# A nanobody against the helical face of an HPt domain

The target was an HPt (histidine phosphotransfer) domain-containing protein from Aliivibrio.

Target sequence: MQTSTENKDAQEDDEPSTVLVDEKILQQIITDTDAEVMPELIKFYIIESKDRVETITNAAHTEDLYVLEFEAHTLGSSSLTLGNVALSTLARQIELHCIQHEFSDALAKARLLPEIAKESFLALEQRNALGFTN

Starting nanobody sequence: QVQLQESGGGLVQAGGSLRLSCAASGSISGFNMMGWYRQAPGKQRELVAVIYKNRINYADSVKGRFTISRDNAKNTVYLQMDSLRPEDTAVYYCNAVRRSPGIRSYWGQGTQVTVSS

This is the structural model for those sequences.
């Protein structure tokens, strides 16, 4: 079962919870759009999501649990759509903790968010720099 | 079924100006990114300008010369092109991208811009 232990083994390289950028999601976007639009789509997602991570961090600091839940939900959805799966997984955990009134856990996980987001956006920027083809 | 129609292209001398328009038919509810791309003969289609909500990005080659704007009431996106150069010669395409429910992209048929020296 995938309920507890968090340590990465050799067979877990492609597990969704450790995947920073899911190439299959990016390829599906190209199929549904065009390779030419990918750089700007990714750029604006990162700009918007960096703002959202800052909002989440501030909400965690001020213990504004309503904003924390709402923004974590939004980040979870938007980041998954653009292939930042690890970021999405963490955002969903924060949201779930808020829903279950596990506020200490929500705040603790929100403290991890800036570093995971930084790694996720860097990985996506690096992937974007390689270019896309139809 | 959204369709995009470009207009405003033509022949202009270097240093001149043109204004391109892209009118959308049908619902564009949910589009968050609209913009202009261009394709010169023998080249890949490339970004010129995009508008996303209240943010704008330009290709370096057109910064300071081109201005993108959007009239939400008319479902129209504009590209004001000033100080035109022969290397701006291309077919210009309007593009719109919807991110929800699911990412999809729409293109116009293109309008020719030719800049003579």
């Amino acid at each position: 079962m995938q309920t507890s232990t968090e340590n990465k083994d050799a067979q877990e390289d492609d597990e969704p919870s450790t995947v920073l950028v899911d190439e299959k999601i990016l390829q599906q976007i190209i199929t549904d759009t065009d390779a030419e639009v990918m750089p700007e789509l990714i750029k604006f997602y990162i700009i918007e999501s960096k703002d959202r991570v800052e909002t989440i961090t501030n909400a965690a600091h001020t213990e504004d649990l309503y904003v924390l839940e709402f923004e974590a939900h939004t980040l979870g959805s938007s980041s998954l759509t653009l292939g930042n799966v690890a970021l999405s997984t963490l955002a969903r955990q924060i949201e779930l903790h808020c829903i279950q009134h596990e506020f200490s856990d929500a705040l603790a996980k929100a403290r991890l968010l800036p570093e995971i987001a930084k790694e996720s956006f860097l990985a996506l920027e690096q992937r974007n720099a390689l270019g896309f083809t139809n | 079924q959204v369709q995009l129609q470009e207009s405003g292209g033509g022949l202009v001398q270097a240093g001149g100006s043109l204004r391109l328009s892209c009118a959308a038919s049908g619902s564009i509810s949910g589009f968050n990114m609209m913009g202009w791309y261009r394709q010169a003969p023998g080249k890949q289609r490339e970004l010129v300008a995009v508008i996303y909500k209240n943010r704008i990005n330009y290709a370096d080659s057109v910064k300071g010369r081109f201005t993108i704007s959007r009239d939400n009431a008319k479902n129209t996106v504009y590209l004001q092109m000033d100080s035109l150069r022969p290397e701006d010669t291309a077919v210009y395409y309007c593009n719109a991208v919807r991110r929800s429910p699911g990412i999809r992209s729409y293109w116009g048929q293109g309008t020719q811009v030719t800049v003579s020296s």

The site was largely helical, with the target's hydrophobic Ile29, Val37, Leu41, Phe44, Ile47 and Leu82 set among the acidic Asp32, Asp34, Glu36, Glu40, Glu48 and Asp51. Thr33, Thr81 and the basic Lys43 completed it.

All structures and binding effects here were computed, and none was measured by experiment. Numbering is sequential along each chain and follows no antibody scheme. Mutations were made in the binder, each time starting from the best design so far, called the working design.

## 1. Glycine in place of Ser105

Against the target, the form with glycine in place of Ser105 was predicted to perform better than the starting nanobody. In CDR3, the serine had rested against target Thr33, whereas glycine formed a main-chain hydrogen bond with the backbone of target Asp32. Lacking a side chain probably let the backbones approach. This mutant became the working design.

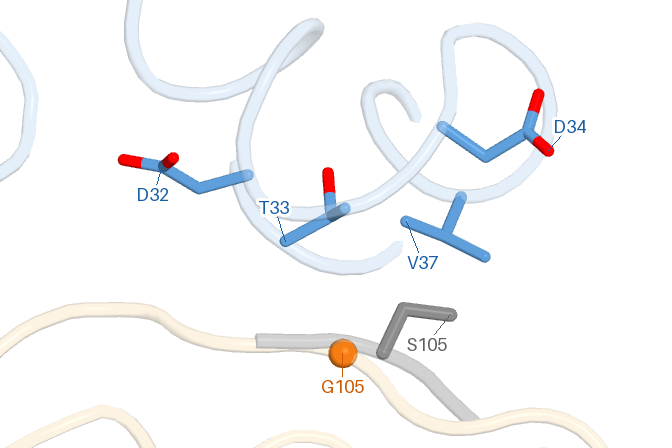
Glycine (orange) in place of Ser105 (gray), with target Asp32, Thr33, Asp34 and Val37 in blue. Only one of the repeated predictions is pictured each time, with dashes for its possible hydrogen bonds; the description keeps to bonds found in a majority of the models.

## 2. Alanine in place of Ile103

Alanine in place of Ile103 greatly weakened predicted binding. This CDR3 isoleucine had packed against target Ile29, Leu41 and Thr81, which a methyl group scarcely reached. The pose shifted, binder Arg99 lost its contacts with target Leu41 and Glu48, and binder Trp107 lost its hydrogen bond to target Asp34, suggesting that the isoleucine anchored the loop.

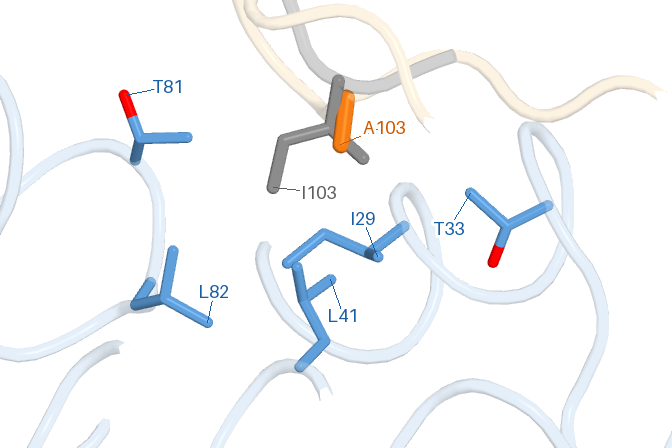
Alanine in place of Ile103, with target Ile29, Leu41 and Thr81.

## 3. Phenylalanine in place of Tyr52

Given phenylalanine in place of Tyr52, the mutant was expected to fall far short of the working design. The CDR2 tyrosine had lain against target Phe44 and Glu48, hydrogen bonding to the latter. Without its hydroxyl, the nanobody could not be placed reliably, so that bond may have steadied the complex in this background.

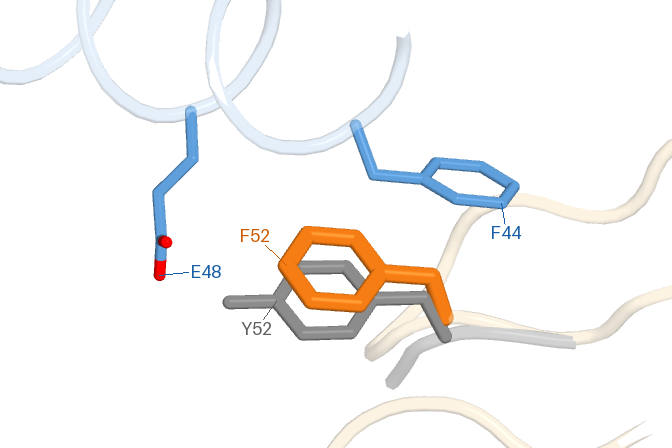
Phenylalanine in place of Tyr52, overlaid on the working design's pose beside target Phe44 and Glu48.

## 4. Positions 52, 55, 104 and 105

The form with arginine in place of Tyr52, tyrosine in place of both Arg55 and Arg104, and leucine in place of Gly105 was predicted to perform far worse. In CDR2, Arg55 had packed against target Phe44 and Ile47 and paired with Asp51, while Arg104 in CDR3 had only grazed the target. The hydrogen bonds from positions 52 and 105 were also at stake. No dependable complex emerged, and no single mutation could be blamed.

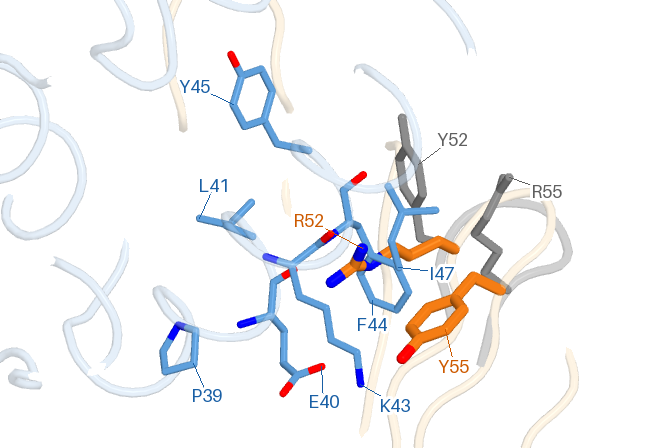
Arginine in place of Tyr52 and tyrosine in place of Arg55, superposed on the earlier pose near target Phe44 and Ile47.

## 5. Positions 52, 56, 103 and 104

Asparagine in place of Tyr52, threonine in place of Ile56, proline in place of Ile103 and tryptophan in place of Arg104 together sharply weakened modelled binding. Positions 56 and 104 had been marginal, but 52 and 103 had supplied packing from separate loops. Disturbing both was a plausible cause, although the mutant's placement was too uncertain to confirm it.

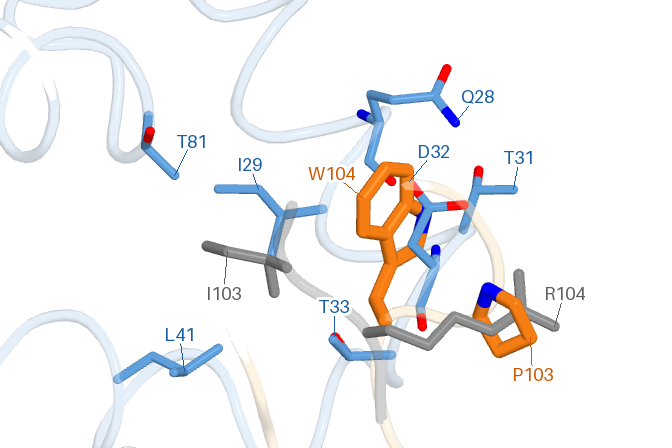
Tryptophan in place of Arg104 and proline in place of Ile103, laid on the earlier pose near target Ile29, Asp32 and Thr33.

## 6. Serine in place of Ile103

Given serine in place of Ile103, the mutant was expected to bind far less well than the working design, and its orientation was unresolved. A small polar side chain presumably could not cover the largely nonpolar patch at target Ile29, Leu41 and Thr81.

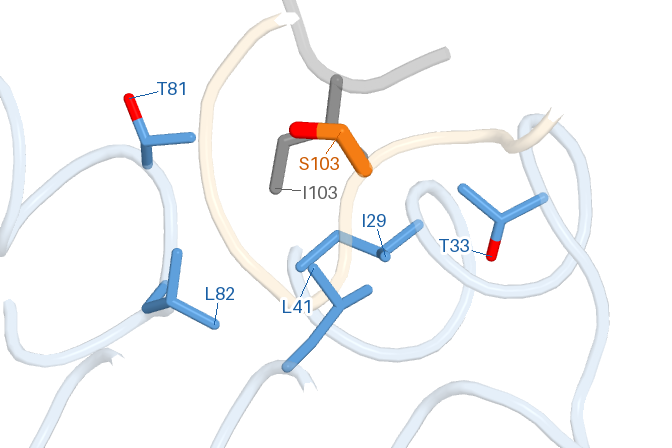
Serine in place of Ile103, overlaid on the earlier pose with target Ile29, Leu41 and Thr81.

## 7. Phenylalanine in place of Ile103

Against the target, the form with phenylalanine in place of Ile103 was computed to perform far worse. The ring kept the isoleucine's partners and also reached target Leu82. However, binder Asn57 lost its hydrogen bond to target Lys43, and binder Arg99 parted from target Leu41 and Glu48. Alongside alanine and serine, this suggested that shape mattered as well as hydrophobicity, and isoleucine stayed.

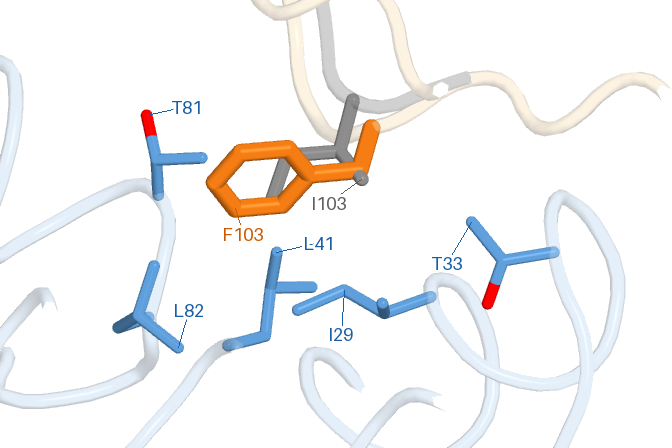
Phenylalanine in place of Ile103, with target Ile29, Leu41, Thr81 and Leu82.

## 8. Histidine in place of Lys53

Histidine in place of Lys53 had essentially no effect on predicted binding. The CDR2 lysine's salt bridge to target Glu48 gave way to a glancing contact, perhaps tolerated because binder Tyr52 and Arg99 also engaged that glutamate. The mutation was not kept.

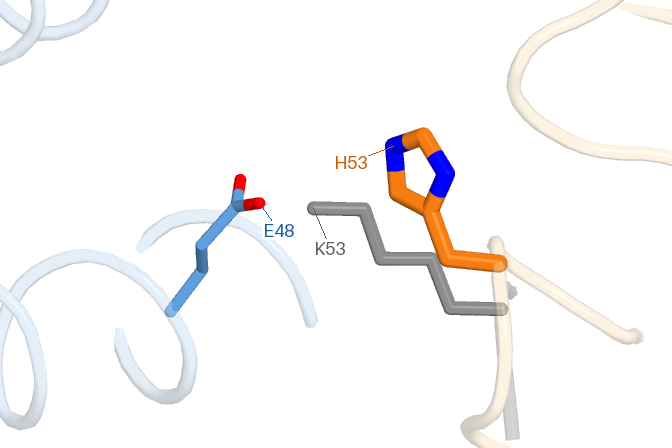
Histidine in place of Lys53, beside target Glu48.

## 9. Leucine in place of Ile56

Given leucine in place of Ile56, the mutant was expected to roughly equal the working design. Either isomer at this CDR2 position only brushed target Phe44. Binder Arg99 lost its contacts with target Leu41 and Glu48 at no evident cost, hinting that they were dispensable. Isoleucine was retained.

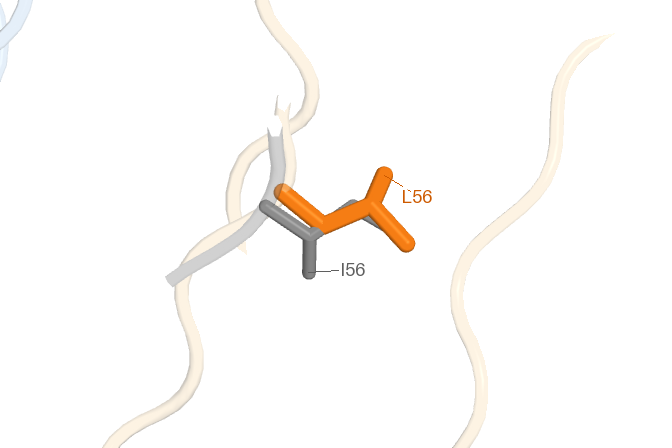
Leucine in place of Ile56, with no target residue near enough to draw.

## 10. Methionine in place of Arg99

The form with methionine in place of Arg99 was predicted to outperform the working design, and replaced it. The CDR3 arginine had packed against target Leu41 and formed a salt bridge with Glu48; methionine lightly touched target Leu41, Thr81 and Leu82. Binder Ile103 meanwhile exchanged target Thr81 for Thr33. A neutral side chain may have suited these nonpolar surroundings, but the contacts alone did not explain the gain.

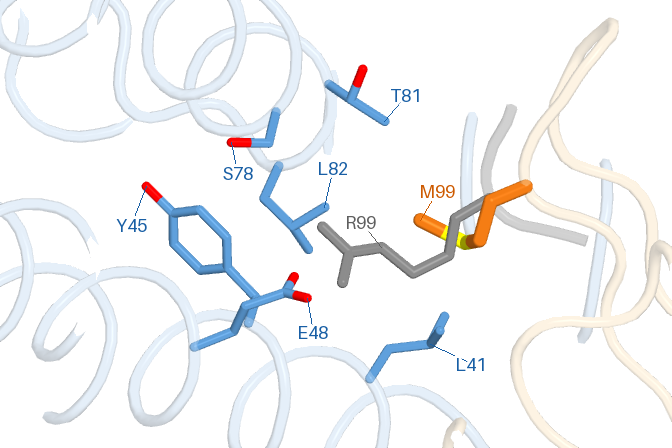
Methionine in place of Arg99, with target Leu41, Glu48, Thr81 and Leu82.

## 11. Phenylalanine in place of Tyr52, with Met99

Phenylalanine in place of Tyr52 now left computed binding about unchanged, and was not adopted. The ring still lay against target Phe44 and Glu48, without the hydrogen bond, and binder Lys53 gained packing against that glutamate. Only Met99 distinguished this mutant from mutant 3, so the need for the hydroxyl apparently depended on position 99.

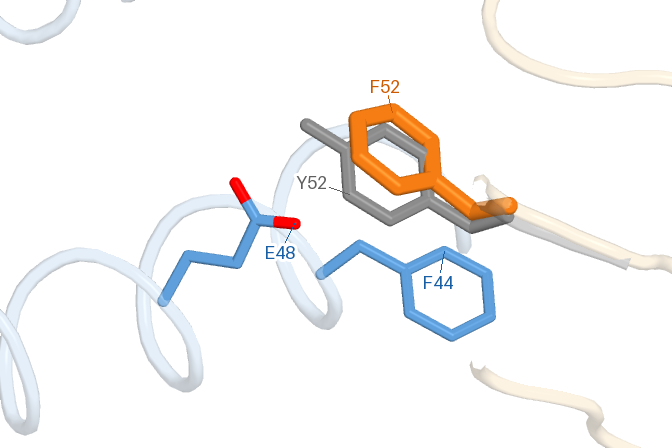
Phenylalanine in place of Tyr52, with target Phe44 and Glu48.

## 12. Tryptophan in place of Ile56

Given tryptophan in place of Ile56, the mutant was expected to bind about as well as the working design. Even this large ring merely skimmed target Phe44, as would suit a peripheral position. Binder Met99 settled against target Leu41 without clear benefit, and the working design stood.

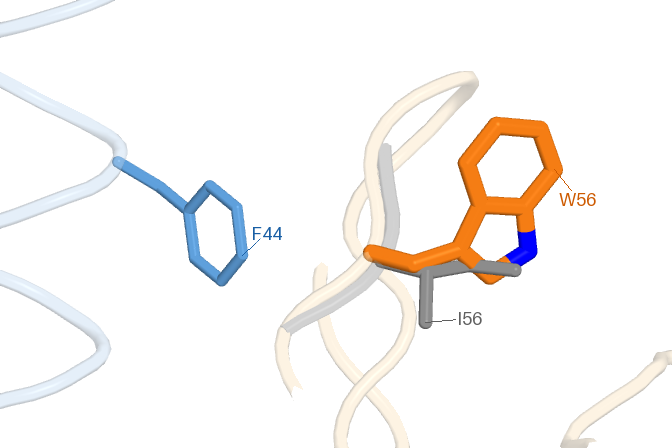
Tryptophan in place of Ile56, near target Phe44.

## 13. Positions 52, 56, 103 and 104 revisited

The form with lysine in place of Tyr52, phenylalanine in place of both Ile56 and Arg104, and tyrosine in place of Ile103 was predicted to perform far worse. It yielded no trustworthy pose. Losing the ring against target Phe44 and crowding the patch at target Ile29 and Thr33 were possible causes that could not be separated.

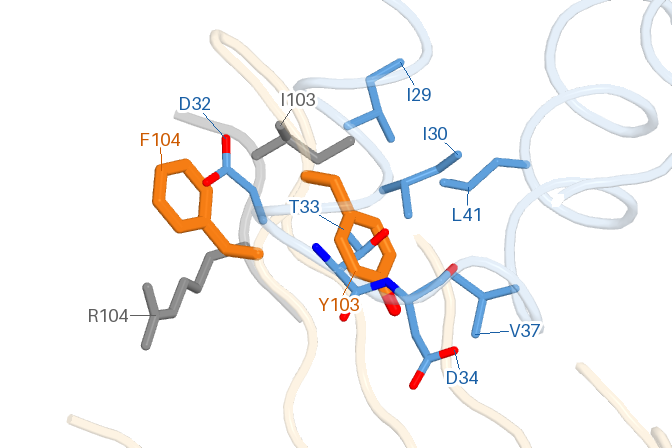
Tyrosine in place of Ile103 and phenylalanine in place of Arg104, superposed on the earlier pose near target Ile29, Asp32 and Thr33.

## 14. Positions 29, 52, 53 and 57

Leucine in place of Ser29, phenylalanine in place of Tyr52, histidine in place of Lys53 and aspartate in place of Asn57 together improved predicted binding. Position 29, in CDR1, made no lasting contact before or after. Phe52 preserved the ring packing, while His53 traded the salt bridge with target Glu48 for a hydrogen bond and packing.

In CDR2, Asn57 had hydrogen bonded to target Glu40 and Lys43. Aspartate formed a salt bridge with that lysine and packed against target Glu40 and Phe44, which may have offset its closeness to the glutamate's like charge. Binder Val97 and Met99 gained packing against target Val37 and Leu41, respectively, while binder Met33 and Trp107 lost some. No mutation could be credited alone, and all four entered the working design.

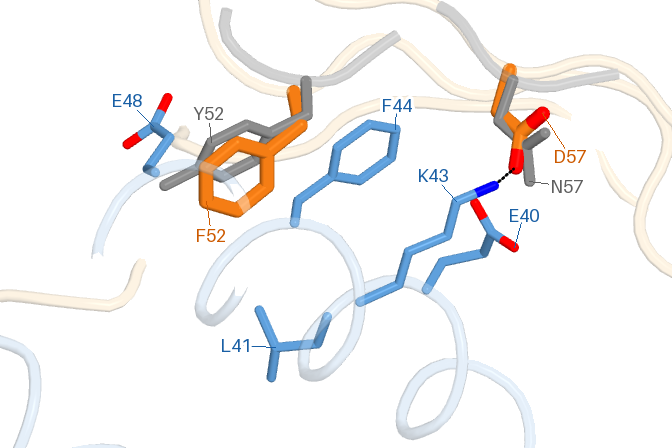
Aspartate in place of Asn57 and phenylalanine in place of Tyr52, with target Glu40, Lys43, Phe44 and Glu48.

## 15. Positions 50, 55, 95 and 105

Given glycine in place of Val50, phenylalanine in place of Arg55, lysine in place of Asn95 and asparagine in place of Gly105, the mutant was expected to fall far short of the working design. Its binding geometry remained undefined. Asn95 had hardly met the target, so likelier causes were the loss of Val50's packing against target Glu40 and Phe44, of the salt bridge to target Asp51, or of the backbone bond to target Asp32.

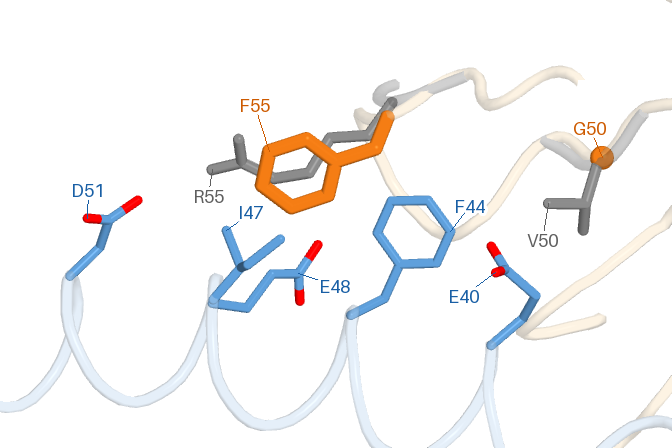
Phenylalanine in place of Arg55 and glycine in place of Val50, laid on the earlier pose with target Glu40, Phe44 and Asp51.

## 16. Asparagine in place of Gly105

Against the target, the form with asparagine in place of Gly105 was predicted to perform worse. Asparagine packed against target Thr33 and hydrogen bonded to Asp34, but the backbone bond to target Asp32 disappeared, as did the salt bridge from the binder's framework Arg45 to target Asp34. As with serine, side-chain contacts seemed a poor exchange for close backbone approach.

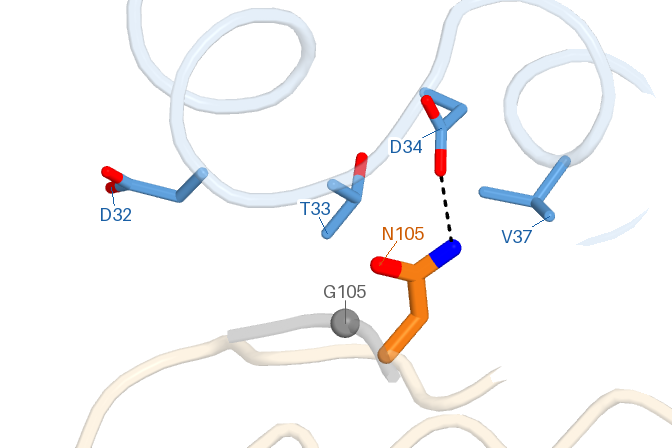
Asparagine in place of Gly105, with target Asp32, Thr33 and Asp34.

## 17. Positions 50, 52, 56 and 57

Isoleucine in place of Val50, tyrosine in place of Phe52, lysine in place of Ile56 and glutamate in place of Asp57 together weakened modelled binding. Ile50 kept the valine's contacts, Tyr52 regained its hydrogen bond to target Glu48, and Lys56 found no stable partner. Glu57 still paired with target Lys43 and stayed near the charge of target Glu40, but no longer packed against it. Binder His53 and Val97 also lost packing, so the fit may have suffered, though the cause was not isolated.

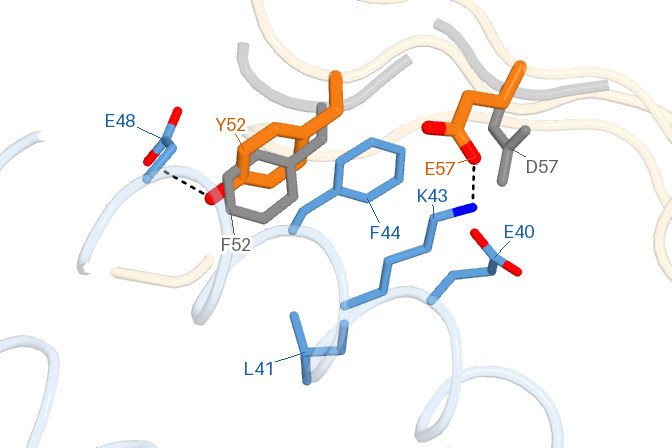
Glutamate in place of Asp57 and tyrosine in place of Phe52, with target Glu40, Lys43, Phe44 and Glu48.

## 18. Positions 33, 52, 55 and 57

Given tyrosine in place of Met33, methionine in place of Phe52, serine in place of Arg55 and valine in place of Asp57, the mutant was expected to trail the working design by a wide margin. In CDR1, Tyr33 kept contact with target Glu40 but exchanged Leu41 for Val37 and Phe44. Met52 and Val57 packed only against target Phe44, which Ser55 scarcely reached. The salt bridges to target Lys43 and Asp51 vanished, along with binder His53's hydrogen bond to target Glu48, and nonpolar contact apparently could not compensate.

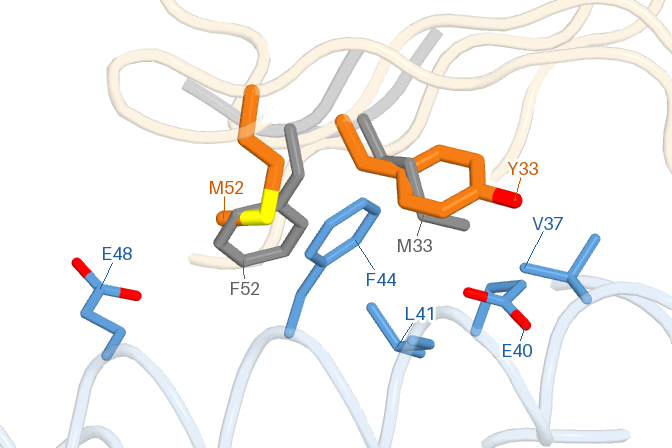
Tyrosine in place of Met33 and methionine in place of Phe52, with target Val37, Glu40, Leu41 and Phe44.

## What the target asked of a binder

Mutant 14 was the best design overall, with a confidently modelled interface and far better predicted binding than the starting nanobody. It carried Gly105 and Met99, followed by Leu29, Phe52, His53 and Asp57.

Final sequence: QVQLQESGGGLVQAGGSLRLSCAASGSILGFNMMGWYRQAPGKQRELVAVIFHNRIDYADSVKGRFTISRDNAKNTVYLQMDSLRPEDTAVYYCNAVRMSPGIRGYWGQGTQVTVSS

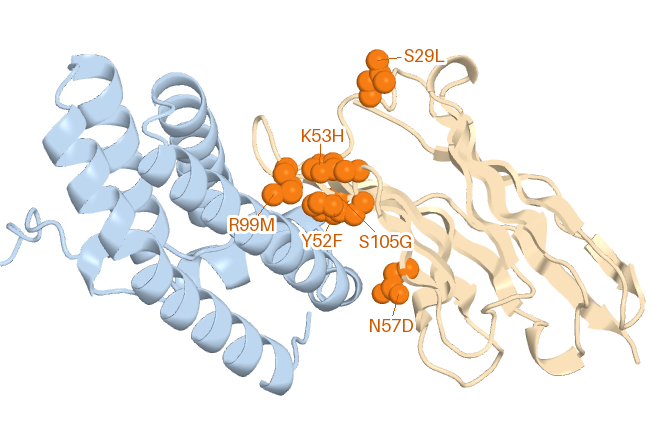
The final complex, with the target in pale blue, the binder in pale orange and side chains that differ from the start as orange spheres.

The predictions favored packing around target Phe44, bordered by polar partners for the neighboring charges. In the binder's CDR2, that meant valine at 50, an aromatic ring at 52, a hydrogen-bonding or basic residue at 53 for target Glu48, and arginine at 55 for target Asp51. Aspartate at 57 paired with target Lys43. Positions 50, 55 and 57 were varied only in combinations, leaving their individual worth uncertain.

In CDR3, they favored methionine over arginine at 99 near target Leu41, isoleucine at 103 against target Ile29, and glycine at 105 beside the backbone of target Asp32. The binder's framework Tyr37, Arg45, Leu47 and Trp107, never varied, covered target Asp34, Glu36, Val37 and Glu40, while position 56 tolerated other hydrophobic residues without gain.

The predictions disfavored a small or aromatic residue at 103, the side chains tried at 105, and combinations that removed the ring at 52 or the arginine at 55.